# Antibody side chains at the surface of a LytTR-type domain

A loop tyrosine, following a strand rich in isoleucine, is the most distinctive residue of this site on the HTH LytTR-type domain-containing protein of Anditalea andensis. The binder is an antibody Fv. All structures and binding changes here are computed, not measured.

Target: MKDYIQLYLKERKIITYLTMKRIEEILPANEFMRVSRSYIIRKSAIKSINGNMLETTVGEEVMIGGTYTEAIRNEINEWLR

Starting binder: VH: QVQLVQSGAEVKKPGSSVKVSCKASGGSVSSFFLSWVRQAPGQGLEWMGWIFIALGIKNYAQKFQGRVIITADESSNTAYMELNSLKSEDTAVYYCAKYGDYDDDDDDPEDLELSIIWGQGTMVTVSS VL: DIVLTQTPLSLPVSLGDQASISCRSSQSIEDDDDGPLLHWYLQKPGQSPKLLIYKVSNRASGVPDRFSGSGSGTDFTLKISRVEAEDLGVYFCSQLGTPLRTTFGAGTKLELK

In silico complex, binder last:
């Protein structure tokens, strides 16, 4: 099984073979959040959340992993206030 | 299919600076990280640093910290490496290199081939 | 930083010989989900390095099957089953460490006897 990590920026998405561990080591933690095993997204790239689906500012839909759902929804709702 | 084309050779005096450009064609200079690597004549490869252009995040090798400045201009699809306070031991070929682009439409990621694309190199000669 | 030690530094061969080049790292290269990010390059005179093997054992596009890579932990090997003239040049191993810092082996010159 070979998974690629998808890094969602505000205007685009980057696909990389690097592991999430290596990606997280370089990203500013206060600007990014991991939303699943394979997906990390810039907080400013989030347009909306509906259930376990997140829509990006460029119209892509990203499924939030089950273990990530409650923490992410609470954090994002605080920002959208 | 991405190609990296670097600026031409330079001859510099000790104490001066050099700025090498690396322009991408057939793809984006900023699709992932871009690295600068140098090779002194008859010597091996020496990593200098990388830039993640989309976020402006940089990391330099300890040896070059304080002398190297890596920058980019996304509008011109060009990355730059500036090396200051040149010494004769800085005589080398300077390369930019990046991973090739991956398409998010690929439904079979096990068929994806990793590629690493190198510029043609820029000879910088530092002599008095 | 992780040091990569290549042996031999010079490998004289006759065409048709089998060649074997070692790359040893100063510490175990971390085993991510996709394995170690250890790559092999060939550099011919006057040219940029060209990727041959990525992630230990995967041949890059267009690389003949006479090239193979293997290894784990601290020990990695590139093999050429039958050397051809186009295979002559300098071989480098590299690794992508943390945070994304690259190191290279010193190179192995494959040359005719």
């Amino acid at each position: 099984m070979k998974d690629y990590i998808q890094l969602y920026l505000k205007e685009r998405k980057i696909i990389t073979y690097l592991t999430m561990k290596r990606i997280e080591e370089i990203l500013p933690a206060n600007e990014f959040m991991r939303v699943s095993r394979s997906y990390i997204i810039r907080k400013s790239a989030i347009k909306s959340i509906n259930g376990n689906m997140l829509e990006t500012t460029v119209g892509e839909e990203v499924m939030i992993g089950g273990t990530y759902t409650e923490a992410i929804r609470n954090e994002i709702n605080e920002w959208l206030r | 299919q991405v190609q990296l084309v670097q600026s031409g050779a330079e001859v510099k005096k000790p104490g001066s600076s050099v700025k090498v450009s690396c322009k991408a064609s057939g793809g984006s200079v900023s699709s992932f990280f871009l690295s600068w690597v140098r090779q002194a004549p008859g010597q091996g490869l020496e990593w200098m640093g990388w830039i993640f252009i989309a976020l402006g995040i940089k990391n330099y090798a300890q040896k070059f910290q304080g002398r190297v400045i890596i920058t980019a201009d996304e509008s011109s699809n060009t990355a730059y490496m500036e090396l200051n306070s040149l010494k004769s031991e800085d005589t080398a070929v300077y390369y930019c290199a990046k991973y090739g682009d991956y398409d998010d439409d690929d439904d079979d990621p096990e068929d994806l081939e990793l590629s690493i694309i190198w510029g043609q190199g820029t000879m910088v000669t530092v002599s008095s | 930083d992780i040091v990569l030690t290549q042996t031999p530094l010079s490998l004289p061969v006759s065409l048709g010989d089998q060649a074997s080049i070692s790359c040893r790292s100063s510490q175990s290269i971390e085993d991510d989900d996709d394995g170690p990010l250890l790559h092999w390059y060939l550099q011919k005179p006057g040219q940029s390095p060209k990727l041959l093997i990525y992630k230990v054992s995967n041949r890059a596009s267009g690389v003949p099957d006479r090239f193979s890579g293997s290894g784990s932990g601290t020990d990695f090997t590139l093999k050429i089953s039958r050397v051809e003239a186009e295979d002559l040049g300098v071989y480098f191993c590299s690794q992508l460490g943390t945070p994304l810092r690259t190191t290279f082996g010193a190179g192995t010159k494959l040359e005719l006897k």

Numbering is sequential along each chain. Binder residues are marked heavy or light, and unmarked residues belong to the target. Initially, heavy CDR-H3 lies against Tyr17 and Ile15, CDR-H2 covers Leu7, Ile14 and Phe32, and the light chain meets Arg22 and Glu25. Each candidate modifies the running best.

## Heavy Ser30Ala and Leu55Phe, light Asp34Glu

Heavy Ser30 hydrogen-bonds to Arg12, heavy Leu55 rests on Phe32, and light Asp34 grazes Asp3 and Tyr17. Per the model, these swaps probably impair recognition of the target. No reliable structure emerges, so crowding by the new ring is only a possibility.

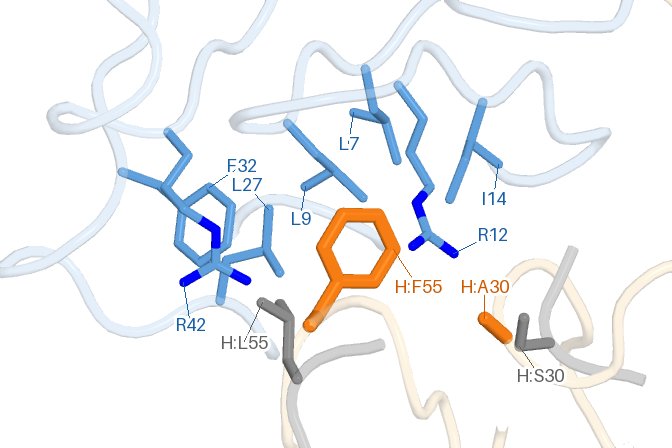
Heavy Leu55Phe and Ser30Ala near target Arg12 and Phe32, with old side chains gray, new ones orange and target residues blue. In every panel, a dashed line is a polar contact in that particular model; the text goes by what most predictions agree on, which may be fewer bonds.

## Heavy Tyr99Phe and Pro109Met, light Leu100Trp

Heavy Tyr99 hydrogen-bonds to Tyr17, heavy Pro109 meets Tyr4, and light Leu100 lies against Leu18 and Ile26. If these swaps are made, predicted binding is much poorer. The binder's placement is uncertain; the missing hydroxyl, a looser loop or the bulky indole could each contribute.

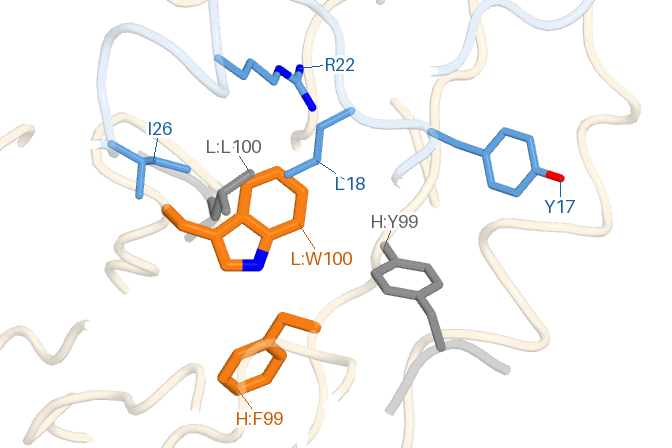
Light Leu100Trp and heavy Tyr99Phe near target Tyr17, Leu18 and Ile26.

## Heavy Asp101Leu and Asp103Phe, light Pro99Ala

Heavy Asp101 has no stable partner, heavy Asp103 skims Ile15, and light Pro99 skims Glu25 and Ile26. Once the swaps are introduced, the Fv is predicted to bind far more tightly, becoming the running best.

The pose shifts. Heavy Leu101 covers Leu18 and hydrogen-bonds with Thr16 and Tyr17 through its backbone. Heavy Phe103 pairs with the Ile15 backbone and lies against Ile15 and Tyr17. Light Ala99, which has the amide hydrogen proline lacks, forms a backbone bond to Glu25. Nonpolar side chains probably let CDR-H3 settle along the strand without burying charge, though the swaps share the credit.

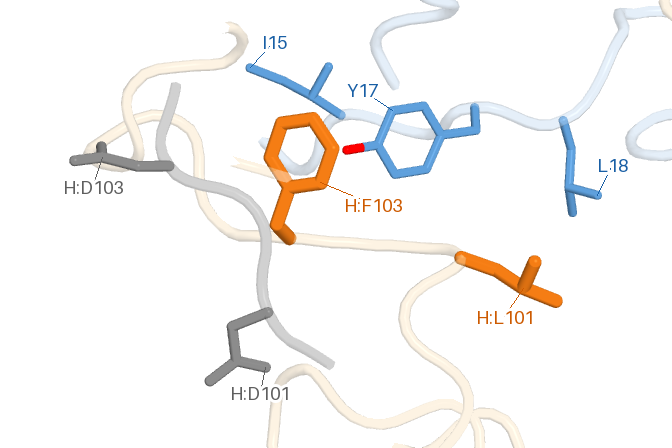
Heavy Asp103Phe and Asp101Leu beside target Ile15, Tyr17 and Leu18, with the old binder laid onto the new pose.

## Heavy Ile57Arg, Tyr102Ala and Asp105Glu

Heavy Ile57 contacts Ile26 and Pro28, heavy Tyr102 covers Ile14 and Thr16, and heavy Asp105 meets Lys13 near the like-charged Glu60. This variant's modelled binding underperforms the running best. The arginine and glutamate gain hydrogen bonds to the backbones of Ile26 and Lys13, but the alanine hardly reaches the strand, suggesting that lost packing outweighs them.

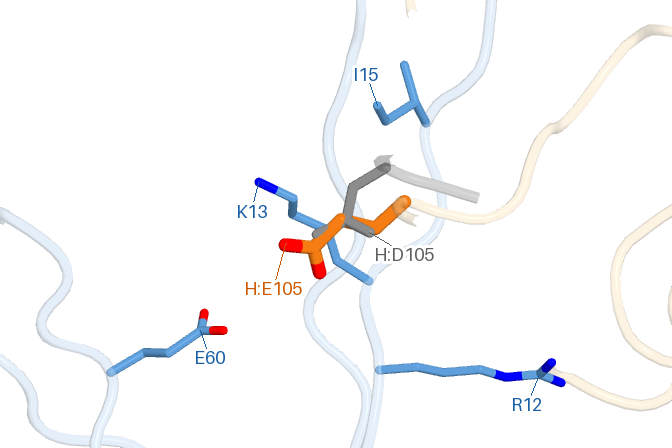
Heavy Asp105Glu near target Lys13 and Glu60.

## Heavy Leu101Asp and Asp105Glu, light Asp34Glu

Heavy Leu101 engages Thr16 through Leu18, heavy Asp105 meets Lys13, and light Asp34 forms a salt bridge with Lys2. Predicted binding under these swaps is impaired. Light Glu34 keeps the bridge, but heavy Glu105 retreats and heavy Asp101 loses the backbone bonds and Leu18 contact. A carboxylate seems ill suited to that nonpolar spot.

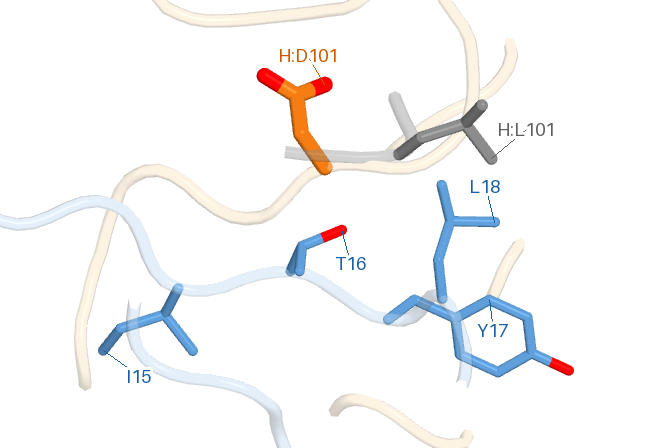
Heavy Leu101Asp beside target Thr16, Tyr17 and Leu18.

## Heavy Trp50Tyr and Phe103Met, light Asp31Trp

Heavy Trp50 covers Ile26, heavy Phe103 spans Ile15 and Tyr17, and light Asp31 has no lasting contact. The binder bearing these swaps is expected to engage less tightly than the running best. Light Trp31 reaches Arg22, but heavy Tyr50 only brushes Ile26 and heavy Met103 loses Tyr17. Reduced aromatic coverage is a plausible cause.

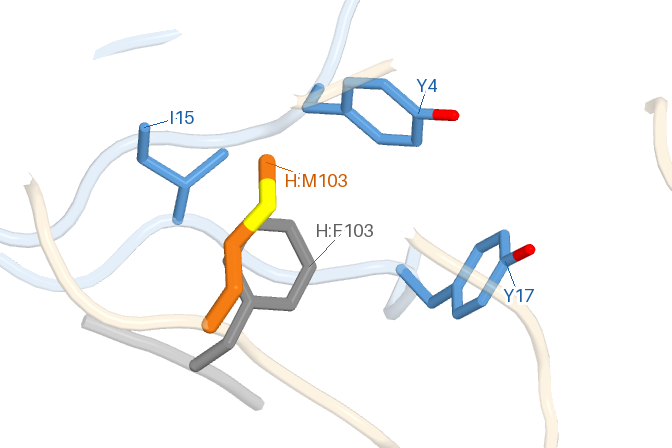
Heavy Phe103Met near target Ile15 and Tyr17.

## Heavy Leu55Val, Tyr102Phe and Leu114Val, light Glu30Leu

Heavy Leu55 contacts Leu7, Leu9, Ile14 and Phe32, and heavy Tyr102 covers Ile14 and Thr16. Heavy Leu114 grazes Tyr17, while light Glu30 has no partner. Per the model, the swaps probably enhance recognition, and this candidate becomes the running best.

Heavy Phe102 additionally reaches Leu18 and Ile23, perhaps because a ring without a hydroxyl enters this hydrophobic patch more easily. Heavy Val55 fits against Leu9, Leu27 and Phe32, keeping a backbone bond to Arg42. Heavy Val114 meets Tyr17, and light Leu30 stays unengaged. No single swap is isolated.

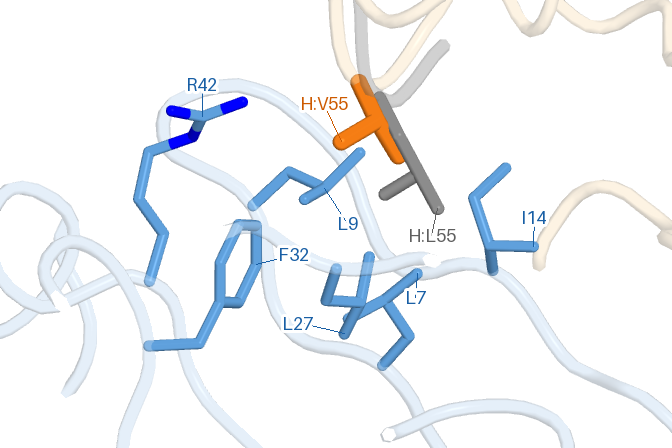
Heavy Leu55Val among target Leu9, Leu27, Phe32 and Arg42.

## Heavy Ile57Asn, Phe102Val and Phe103Lys, light Asp32Met

Heavy Ile57 touches Ile26 and Pro28, the two phenylalanines cover the hydrophobic patch and Tyr17, and light Asp32 pairs with Arg22. If these swaps are made, modelled binding is poorer. The asparagine bonds to the Ile26 backbone, but the valine misses Leu18 and Ile23, the lysine misses Tyr17, and the salt bridge disappears. These losses probably add up.

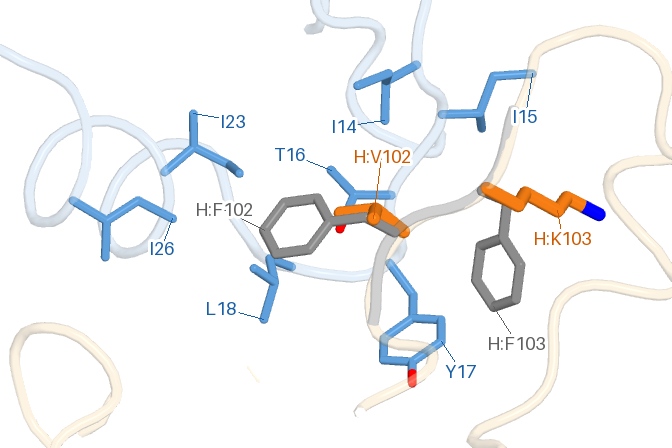
Heavy Phe102Val and Phe103Lys near target Ile14, Tyr17, Leu18 and Ile23.

## Heavy Ser30Thr and Asp105Asn, light Asp32Leu and Asp34Glu

Heavy Ser30 bonds to Arg12, while heavy Asp105, light Asp32 and light Asp34 form salt bridges with Lys13, Arg22 and Lys2, respectively. With these swaps, the Fv is predicted to bind neither more tightly nor more weakly, and the running best stays. Those links vanish, though heavy Asn105 keeps backbone pairing with Lys13 and avoids repelling Glu60. Such charge pairs may contribute little overall.

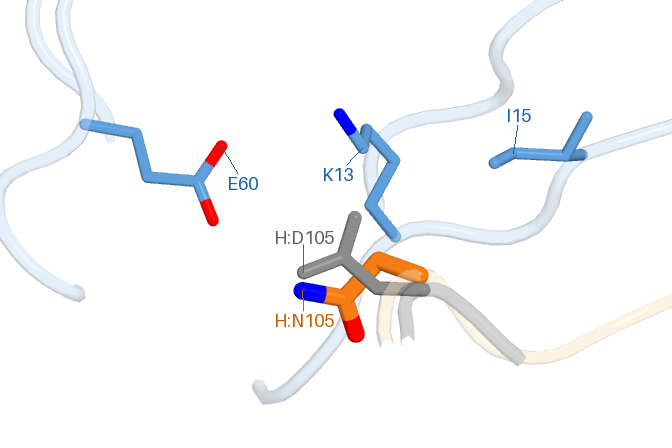
Heavy Asp105Asn near target Lys13 and Glu60.

## Heavy Ser30Asp and Ile57Leu, light Gly97Asn

Heavy Ser30 bonds to Arg12, heavy Ile57 contacts Ile26 and Pro28, and the light Gly97 backbone bonds to Arg22. This variant's computed binding falls short of the running best. The aspartate gains a salt bridge and the asparagine keeps the backbone bond. However, the leucine trades Ile26 for Leu27 and light Ala99 releases Glu25, either of which may explain the decline.

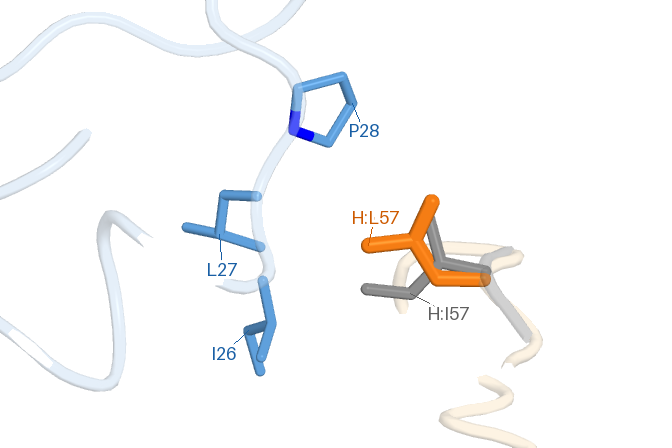
Heavy Ile57Leu beside target Ile26, Leu27 and Pro28.

## Heavy Val55Tyr and Leu112Val, light Leu37Tyr and Lys55Leu

Heavy Val55 sits among Leu9, Leu27 and Phe32, and heavy Leu112 touches Tyr4. Light Leu37 meets Arg22, and light Lys55 lies near the like-charged Lys2. Predicted binding under these swaps is severely impaired. No dependable pose results, although a ring at heavy 55 is again a suspect.

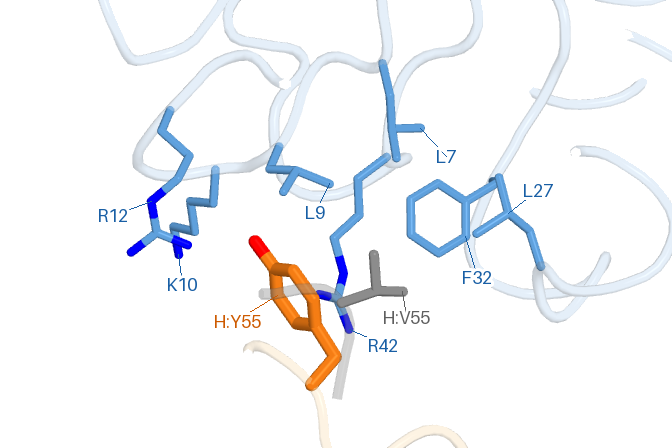
Heavy Val55Tyr near target Leu9, Leu27 and Phe32.

## Heavy Phe52Arg and Ile57Thr, light Ala99Ile

Heavy Phe52 skims Leu7, Ile14 and Ile26, heavy Ile57 contacts Ile26 and Pro28, and light Ala99 bonds to Glu25. The binder bearing these swaps is expected to engage far less tightly than the running best. Its position is unresolved, but charge beside such nonpolar residues could be costly.

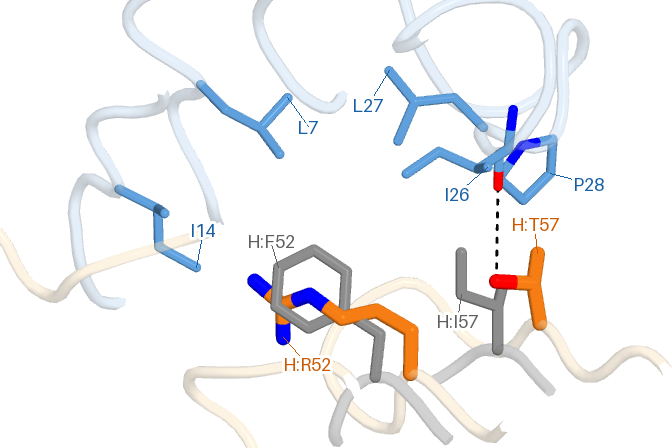
Heavy Ile57Thr and Phe52Arg near target Leu7, Ile14, Ile26 and Pro28.

## Heavy Phe102Tyr, light Leu37Asn and Lys55Asn

Heavy Phe102 covers Ile14, Thr16, Leu18 and Ile23, light Leu37 meets Arg22, and light Lys55 neighbors Lys2. Per the model, these swaps probably impair recognition. The tyrosine loses Leu18 and Ile23, consistent with a hydroxyl being unwelcome there. Light Asn37 also loosens from Arg22, and removing the lysine's charge does not compensate.

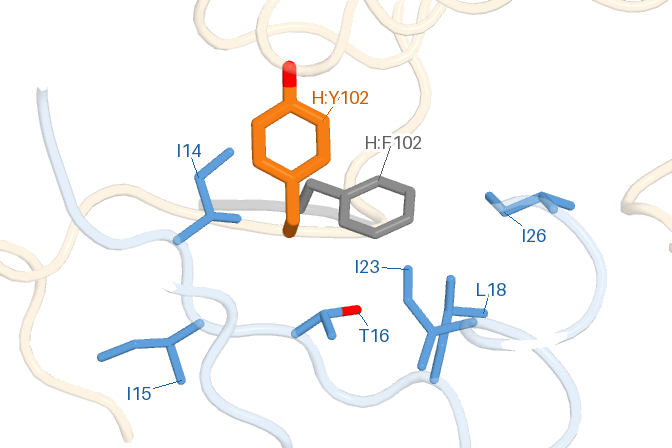
Heavy Phe102Tyr near target Ile14, Leu18 and Ile23.

## Heavy Ile57Arg, Leu101Val and Phe102Tyr, light Leu37Gln

Heavy Ile57 touches Ile26 and Pro28, heavy Leu101 and Phe102 share Leu18, and light Leu37 meets Arg22. If these swaps are made, predicted binding is much poorer. The arginine keeps its neighbors, but the valine loses Leu18 and the Thr16 bond, the tyrosine merely brushes Ile15, and the glutamine leaves Arg22. Uncovering the hydrophobic center probably matters most.

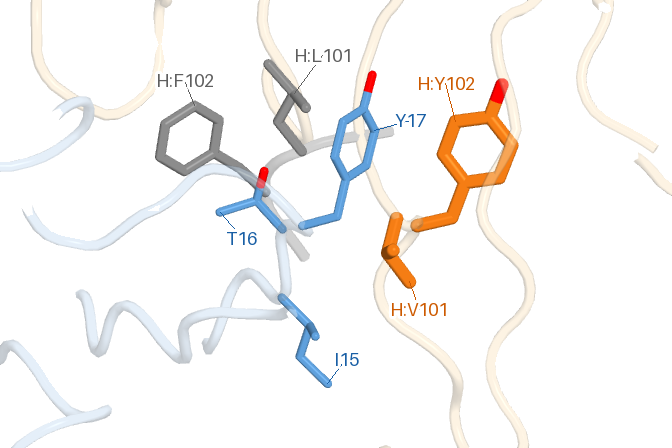
Heavy Phe102Tyr and Leu101Val beside target Ile15, Thr16 and Tyr17, with the old binder laid onto the new pose.

## Heavy Ser30Ala, Asp104Trp and Asp105Ser, light Asp34Glu

Heavy Ser30 bonds to Arg12, heavy Asp104 skims Arg12 through Ile15, and heavy Asp105 and light Asp34 pair with Lys13 and Lys2. With these swaps, predicted affinity is about unchanged, and the running best stays. The tryptophan covers Leu9, Arg12 and Ile14, and the serine keeps backbone pairing with Lys13. New packing may offset the lost Arg12 bonds and salt bridges.

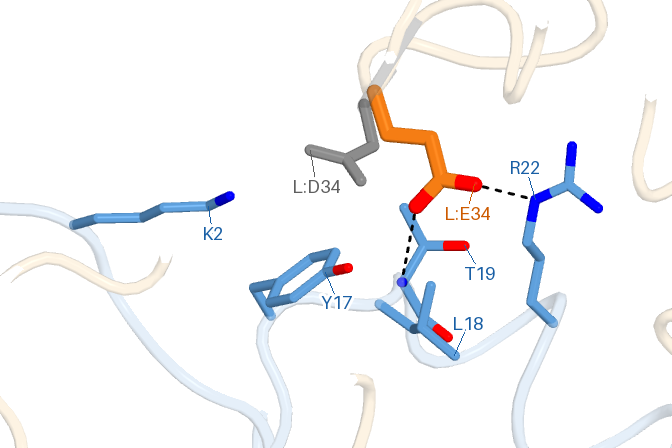
Light Asp34Glu near target Lys2 and Thr19.

## Heavy Val55Tyr, Ile57Phe, Phe103Leu and Leu112Met

Heavy Val55 and Ile57 cover Leu9, Phe32 and Ile26 through Pro28, heavy Phe103 meets Tyr17, and heavy Leu112 touches Tyr4. This variant's modelled binding greatly underperforms the running best. Heavy Tyr55 retains only Leu9, losing the Arg42 bond, while heavy Phe57 leaves Ile26 and reaches Phe32. Heavy Leu103 loses Tyr17, which heavy Met112 picks up. The CDR-H2 rings appear too large for the original fit.

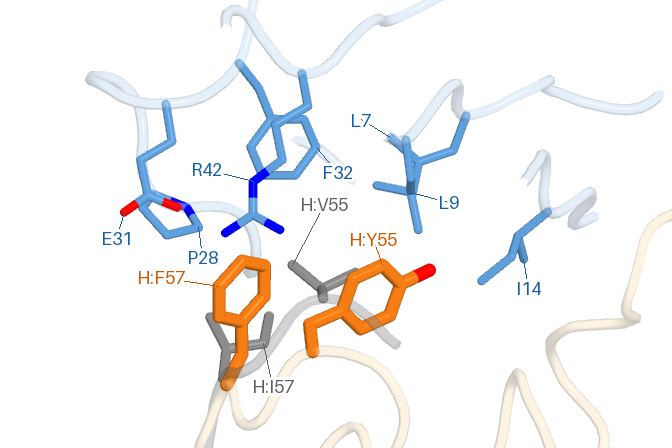
Heavy Val55Tyr and Ile57Phe near target Leu9, Pro28, Phe32 and Arg42.

## Heavy Gly100Asn and Leu112Phe, light Asp34Glu

Heavy Gly100 grazes Tyr17, heavy Leu112 touches Tyr4, and light Asp34 pairs with Lys2. Predicted binding under these swaps is preserved, leaving the running best in place. The asparagine stays marginal, the phenylalanine adds Ile15, and the glutamate loses Lys2. These positions seem tolerant of such changes.

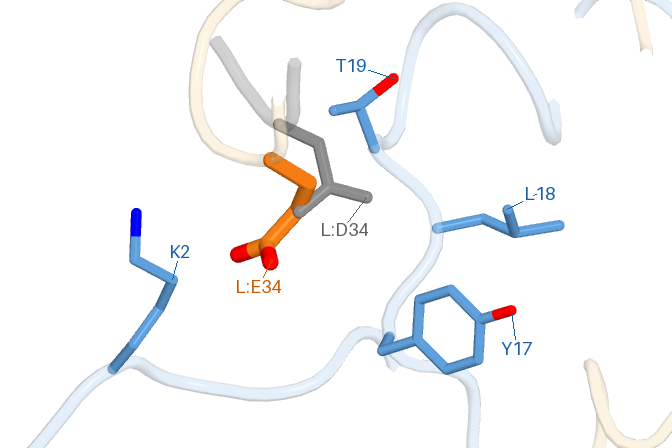
Light Asp34Glu near target Lys2 and Tyr17.

## Heavy Ala54Gly, light Thr98Tyr, Ala99Gly and Leu100Arg

Heavy Ala54 skims Leu9, Arg12 and Ile14. Light Thr98 grazes Glu25, light Ala99 bonds to it, and light Leu100 covers Leu18 and Ile26. The binder bearing these swaps is expected to engage far less tightly than the running best. The tyrosine reaches Arg22, but the Glu25 bond disappears, the arginine finds no partner, and heavy Trp50 loses Ile26. Replacing a nonpolar anchor with a charge is a likely contributor.

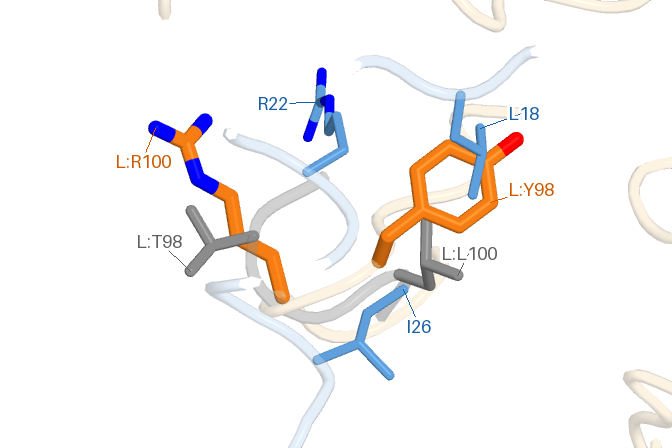
Light Leu100Arg and Thr98Tyr near target Leu18, Arg22 and Ile26, with the old binder laid onto the new pose.

## The overall best and what the predictions favor

The best design carries heavy Leu55Val, Asp101Leu, Tyr102Phe, Asp103Phe and Leu114Val with light Glu30Leu and Pro99Ala. Its interface is confidently modelled, and its predicted binding far exceeds that of the start.

Final binder: VH: QVQLVQSGAEVKKPGSSVKVSCKASGGSVSSFFLSWVRQAPGQGLEWMGWIFIAVGIKNYAQKFQGRVIITADESSNTAYMELNSLKSEDTAVYYCAKYGLFFDDDDDPEDLEVSIIWGQGTMVTVSS VL: DIVLTQTPLSLPVSLGDQASISCRSSQSILDDDDGPLLHWYLQKPGQSPKLLIYKVSNRASGVPDRFSGSGSGTDFTLKISRVEAEDLGVYFCSQLGTALRTTFGAGTKLELK

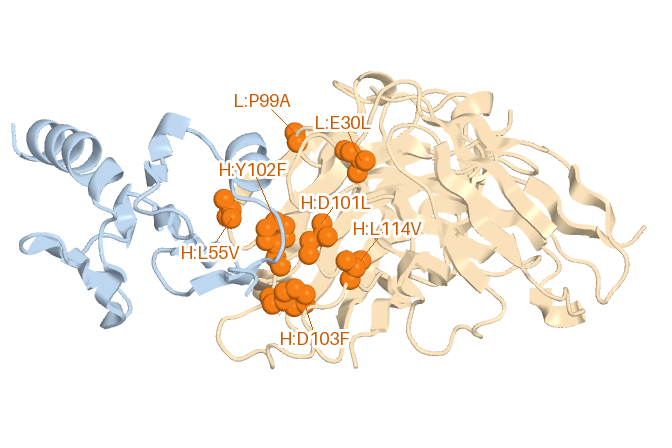
The final complex, with the target pale blue, the binder pale orange and side chains that differ from the start as orange spheres.

Although swaps were only tested in groups, the predictions favor a nonpolar CDR-H3 hydrogen-bonded along the target strand. Leucine at heavy 101 covers Leu18, phenylalanine at heavy 102 reaches Ile14, Leu18 and Ile23, and phenylalanine at heavy 103 meets Tyr17. Heavy Trp50, heavy Ile57 and light Leu100 cover Ile26, a compact aliphatic residue suits heavy 55, and alanine suits light 99.

Salt bridges to Lys2, Lys13 and Arg22 appear negotiable. The predictions disfavor rings at heavy 55, a hydroxyl or small side chain at heavy 102, and charge at heavy 52, heavy 101, heavy 103 or light 100.